A nanobody against a PepSY-like protein from Bacteroidota

The starting design is a 126-residue nanobody that sits against the strands of its target, a putative beta-lactamase-inhibitor-like, PepSY-like protein from Bacteroidota, touching it through CDR2, CDR3 and part of the framework. All structures here are models, and each effect on binding is predicted from them rather than measured.

Target sequence, possibly one domain of the protein: MKKQILYIAALGLFTFSNAQDLYPNQVPSVILNEFNSRFPNASDVEWEMKGALYNVEFETGWDRDHEVWYDPEGKIVRQKDEITAKELPEAVSQTIKTKFKGYRIDDVERISDKGETVYKVEVNSLLKDDWDLVLNDKGELLSQTPD

Starting nanobody, numbered sequentially rather than by an antibody scheme: QVQLVESGGGLVQAGGSLRLSCAASGRTSSLLYMGWFRQAQGKEREFVATIHLILEKPYYTNSVKGRFTISRDDATNTVYLQMNSLKPEDTAIYYCAAKGLSSYGGYDPEGGYDYWGQGTQVTVSS

Co-folded model of the target and the binder:
Amino acid sequence: MKKQILYIAALGLFTFSNAQDLYPNQVPSVILNEFNSRFPNASDVEWEMKGALYNVEFETGWDRDHEVWYDPEGKIVRQKDEITAKELPEAVSQTIKTKFKGYRIDDVERISDKGETVYKVEVNSLLKDDWDLVLNDKGELLSQTPD
Amino acid sequence: QVQLVESGGGLVQAGGSLRLSCAASGRTSSLLYMGWFRQAQGKEREFVATIHLILEKPYYTNSVKGRFTISRDDATNTVYLQMNSLKPEDTAIYYCAAKGLSSYGGYDPEGGYDYWGQGTQVTVSS
């Protein structure tokens, strides 16, 4: 039984899902060449069609998760990277230190979309609610929501 | 700057289902929330559901919890409202709405919406 046939049928049953798993040979060469050049140390690479975009999920280093969206011409239009607190811009780190005293930074994700970069930062405390924060690269707090 | 186009409205019998779509175009990278409001004839517009586009967290008004589901297509700047177990009281014009990263009051998922669609009619007959 072919996995792709069952997957396509399941997608049809759930309607409006644009996701479709891809083998690497179904990915345009311009995209594969760009990906392999930019991320030569990627592991656990999984390709998928999401609407008109080619989506790739992969890991680097010690389980650092990444997700990249390519247009059909091989340009990156969105990227999500798991990063460490040390990799935050100083302005972002300073805002968290100042406004969230007593909180520890837990998870950090850098999100780039069409030239704009934001940071999703999870902070936690022993005595207070955990927060999901969104900050821009200048350290402005854009969103704060309970975890 | 941002245009919102709704689709998927129509006439359905009570207990039925509809799925609304809202496609955003223009400067969509600045959006923080996208969601749905509705206005029944003779009533004020009310919040229905929204999703935080970065955190992917949904929020619902109490009367639709468990019946309506908001979701987002990562690739296409499109949000969906799946409406199940529809009741005559759900009859309204449904408006897509969005607010951006620069909107003050960004912690309130229900308020401060800057961009609005033209609306799509949902009619639930008994």

In CDR2, Ile54 and Leu55 rest on a target surface around Val134, and His52 hydrogen-bonds to the target's Ser143. Glu56 and Lys57 form salt bridges with the target's Lys80 and Asp132, respectively. From CDR3, Leu101 and Tyr107 reach the target's Leu142 and Gln144, while framework residues Asp74 and Ala75 meet its Trp69 and Leu53. Each mutant is made from, and compared with, the best sequence so far, called the working design. Replacements are always in the nanobody.

Ser103Arg, in CDR3, is expected to give a stronger binder. Neither serine nor arginine holds a lasting contact with the target, and Tyr107 stops leaning on the target's Gln144, so the contacts do not explain the gain. The mutant becomes the working design.

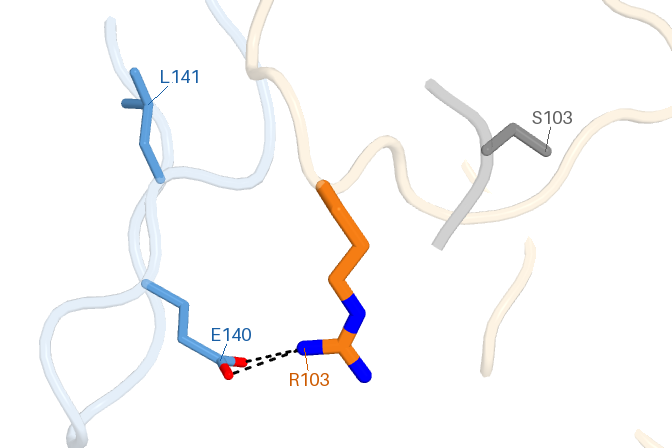
Ser103Arg near the target's Glu140 and Leu141, with the old binder laid onto the new pose, the old side chain gray, the new one orange and target residues blue. Here and below, any dashes link polar atoms that lie close in one sampled model; some don't hold up in repeat predictions, and the text doesn't count them.

With Thr28Pro in CDR1, Ile54Val in CDR2 and Gly105Tyr in CDR3, the nanobody is expected to be a much stronger binder. Position 28 stays clear of the target, and the smaller Val54 keeps isoleucine's hydrophobic contacts with the target's Val118 and Val134. Gly105 had a backbone hydrogen bond to the target's Gln144, whereas Tyr105 only brushes its Leu142, which the neighboring Tyr104 now lies against. A reseated CDR3 may account for the gain, but no single replacement can be credited. All three are carried forward.

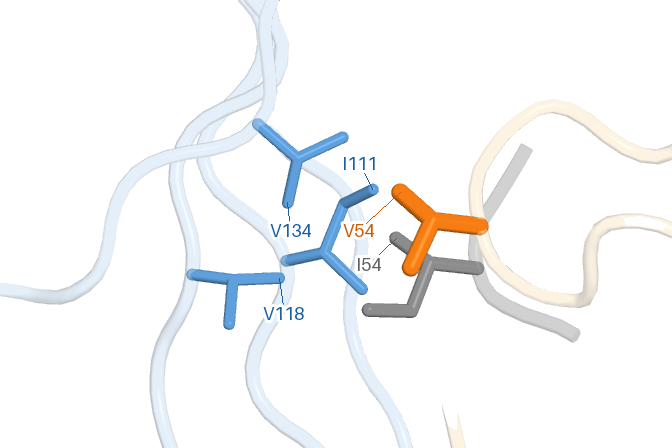
Ile54Val with the target's Ile111, Val118 and Val134.

Tyr105Trp is expected to make a weaker binder. The larger ring grazes the target's Leu142 just as tyrosine does, while the nanobody's Leu32 loses touch with the target's Ser143. The extra bulk appears to buy no useful surface, and Tyr105 stays.

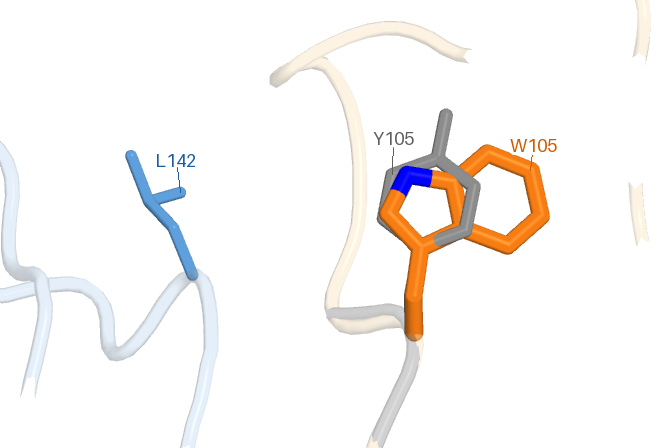
Tyr105Trp beside the target's Leu142.

The CDR2 mutant His52Asn is expected to be a much weaker binder. Asparagine preserves the hydrogen bond to the target's Ser143, so that bond does not explain the difference. The imidazole ring may fill the space or support the loop in a way the smaller amide cannot. Histidine is retained.

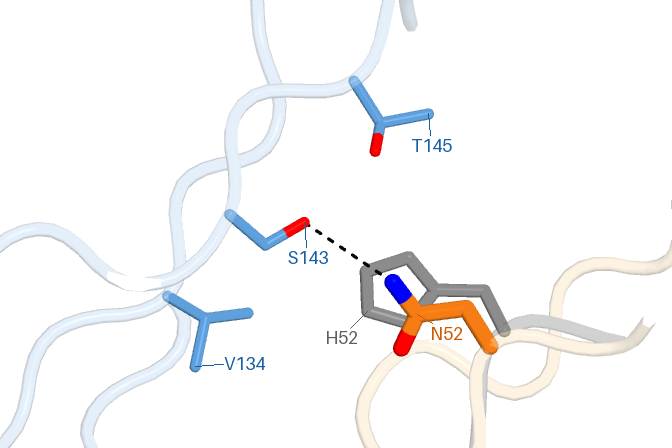
His52Asn with the target's Val134, Ser143 and Thr145.

Combining Pro28Gln, Lys57His and Leu101Phe, one in each CDR, is expected to yield a much weaker binder. Gln28, like proline, is away from the interface. Lys57 hydrogen-bonded to the backbone of the target's Pro146, whereas the shorter, largely neutral histidine bonds to its Asp132. Phe101 keeps leucine's contact with the target's Leu142, but Tyr104 comes away from that residue and Ser143. Either disturbance could contribute, and none of the replacements is kept.

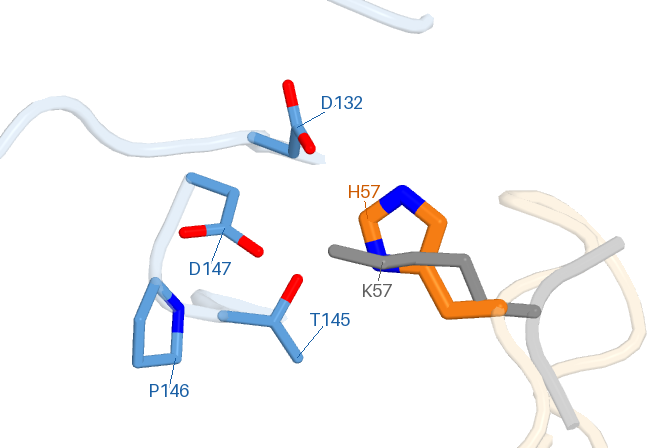
Lys57His with the target's Asp132, Thr145, Pro146 and Asp147.

The mutant carrying Ser29Lys and Leu32Trp in CDR1 and Tyr107Trp in CDR3 is expected to be a much weaker binder. Locally, it looks well accommodated. Lys29 hydrogen-bonds to the backbone of the target's Lys114, which serine only skimmed; Trp32 spreads from the target's Ser143 onto Val134 and Leu142; and Trp107 covers its Thr145 and Pro146 as tyrosine did. However, Tyr104 loses its seat on the target's Leu141, Leu142 and Ser143, perhaps crowded out by the added bulk. The working design stands.

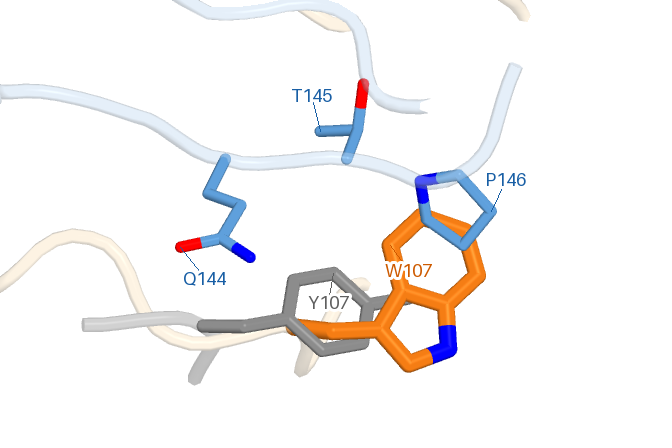
Tyr107Trp with the target's Gln144, Thr145 and Pro146.

Tyr107Asp is expected to produce a weaker binder. The tyrosine ring lay over the target's Thr145 and Pro146, while aspartate leaves them and meets its Trp131. A short, charged group probably substitutes poorly for a flat ring against proline, and the replacement is dropped.

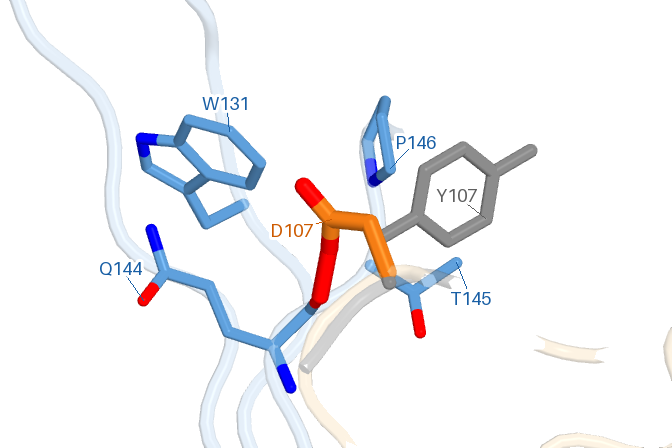
Tyr107Asp with the target's Trp131, Gln144, Thr145 and Pro146.

Together, Leu32Tyr and Tyr104Arg are expected to give a much weaker binder. Position 32 moves from the target's Ser143 to its Leu142. Tyr104 had stretched across the target's Leu141, Leu142 and Ser143 and hydrogen-bonded to Gln144, but arginine finds no stable partner. A flexible cation plausibly suits this leucine-rich surface poorly, although Tyr32 may share the responsibility. Neither is adopted.

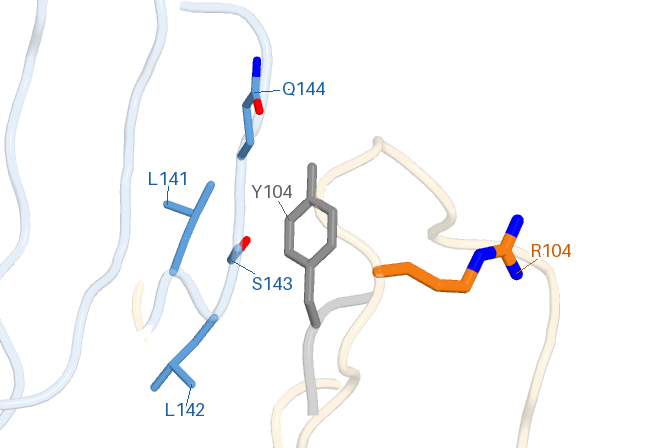
Tyr104Arg with the target's Leu141, Leu142, Ser143 and Gln144.

From Ser30Arg, in CDR1, a weaker binder is expected. Serine makes glancing contact with the target's Glu116, and arginine merely extends this to Val118, forming no salt bridge despite the nearby acid. An unpaired charge beside a hydrophobic residue may be the cost. The working design is unchanged.

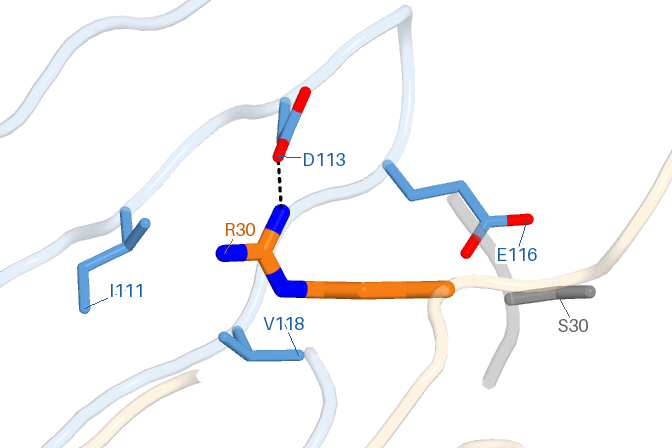
Ser30Arg with the target's Ile111, Asp113, Glu116 and Val118.

Ser29Thr, Leu32Met and Tyr104Arg in combination are expected to make a much weaker binder. Thr29 sits more firmly than serine on the target's Glu116, and Met32 adds its Leu142 to the existing Ser143 contact. Arg104 again gives up all of tyrosine's interactions, and the whole nanobody shifts on the target. The recurrence points toward position 104, though here too position 32 changes with it. The mutant is set aside.

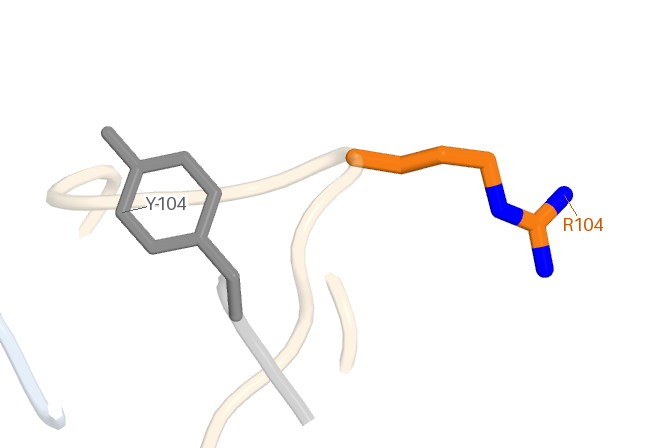
Tyr104Arg with the old binder laid onto the new pose, where no target residue is close enough to be drawn.

Gly106Asp, in CDR3, is expected to be a much weaker binder. Both residues make only faint contact with the target's Gln144, but Tyr104 now leaves the target's Leu141, Leu142 and Ser143, and Tyr105 takes over part of that surface. Glycine may permit a backbone shape that holds Tyr104 in place, and it is retained.

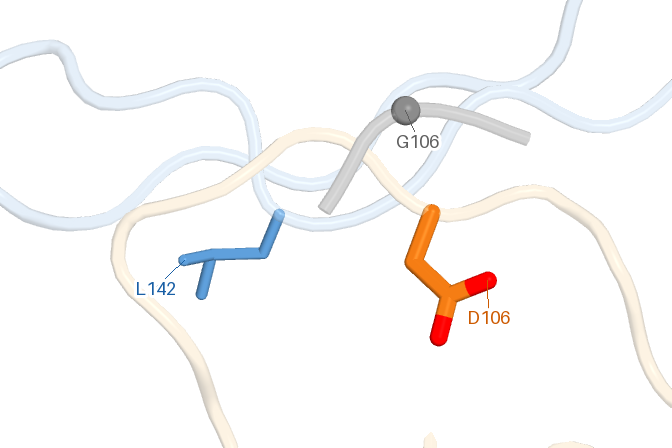
Gly106Asp with the target's Leu142.

A weaker binder is expected from Tyr107Phe, which removes only a hydroxyl. The ring still covers the target's Thr145 and Pro146, yet Tyr104 lifts off its Leu141, Leu142 and Ser143, as in the mutant containing Trp107. Aromatic character alone seems insufficient, and the hydroxyl may help organize the loop. Tyr107 remains.

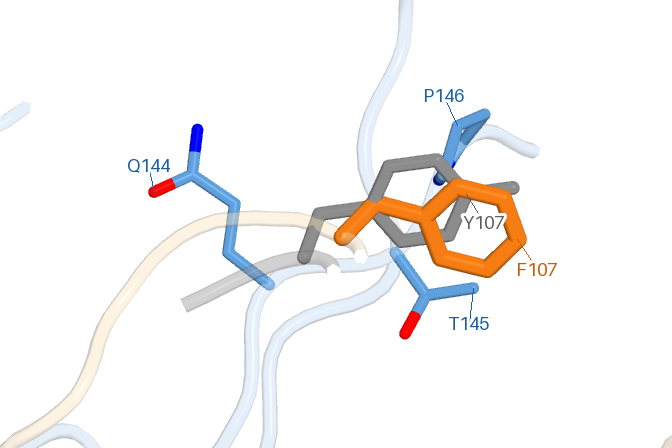
Tyr107Phe with the target's Gln144, Thr145 and Pro146.

Pairing Ser30Leu in CDR1 with Asp108Tyr in CDR3 is expected to give a stronger binder. Where serine only approached the target's Glu116, leucine nestles against Asp113, Glu116 and Val118, and the nanobody's Leu32 trades the target's Ser143 for Val134. Position 108 has no persistent target contact as either residue. Better nonpolar packing by CDR1 is the visible explanation, though an indirect effect of Tyr108 is possible. This becomes the working design.

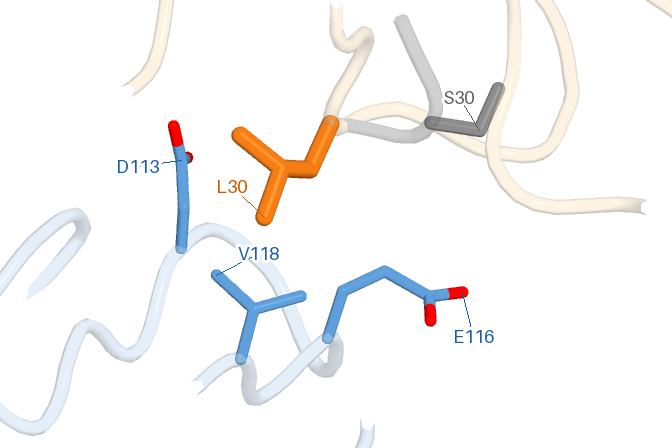
Ser30Leu with the target's Asp113, Glu116 and Val118.

Leu30Gly is expected to leave a weaker binder. Of leucine's contacts, only a light touch on the target's Glu116 survives, and the nanobody's Ser29, Leu32 and Asp74 also lose contacts. This supports a contribution from the leucine side chain, although glycine may additionally loosen the loop. Leu30 is kept.

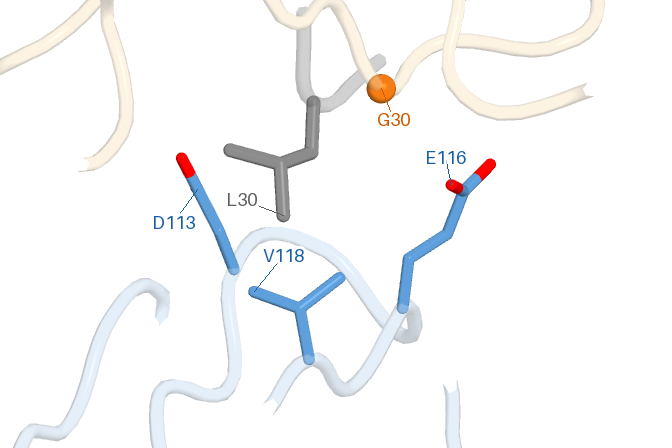
Leu30Gly with the target's Asp113, Glu116 and Val118.

With Glu56Asp in CDR2, the mutant is expected to be neither a stronger nor a weaker binder. The shorter acid loses the salt bridge to the target's Lys80, while framework Asp74 gains contact with its Arg78. The bridge apparently contributes little, or its loss is offset. Glu56 stays.

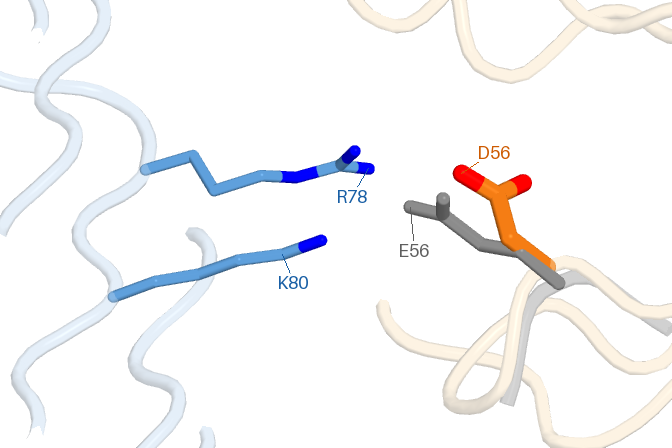
Glu56Asp with the target's Arg78 and Lys80.

The best design overall carries Thr28Pro, Ser30Leu, Ile54Val, Ser103Arg, Gly105Tyr and Asp108Tyr. It is expected to be a much stronger binder than the start, and its interface is modelled with confidence.

Final nanobody: QVQLVESGGGLVQAGGSLRLSCAASGRPSLLLYMGWFRQAQGKEREFVATIHLVLEKPYYTNSVKGRFTISRDDATNTVYLQMNSLKPEDTAIYYCAAKGLSRYYGYYPEGGYDYWGQGTQVTVSS

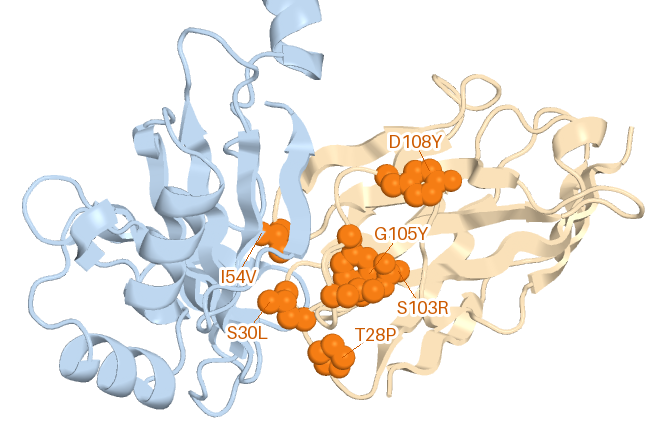
The final complex, with the target pale blue, the nanobody pale orange and side chains that differ from the start as orange spheres.

The predictions favor a binder whose CDR3 runs along the target from Leu141 to Pro146. Tyr104 covers the leucines, Tyr105 and Gly106 make backbone hydrogen bonds to Leu142 and Gln144, and Tyr107, preferred over phenylalanine or aspartate, covers Thr145 and Pro146. Around the target's Val118 and Val134, the models favor aliphatic side chains, as in Leu30, Leu32 and Val54. His52 is preferred over asparagine opposite the target's Ser143, and Lys57 pairs with its Asp132, while the salt bridge from position 56 appears dispensable. The predictions argue against arginine or glycine at 30, tryptophan at 105, aspartate at 106 and combinations that put arginine at 104. Above all, they disfavor changes that unseat Tyr104, even when new contacts appear elsewhere.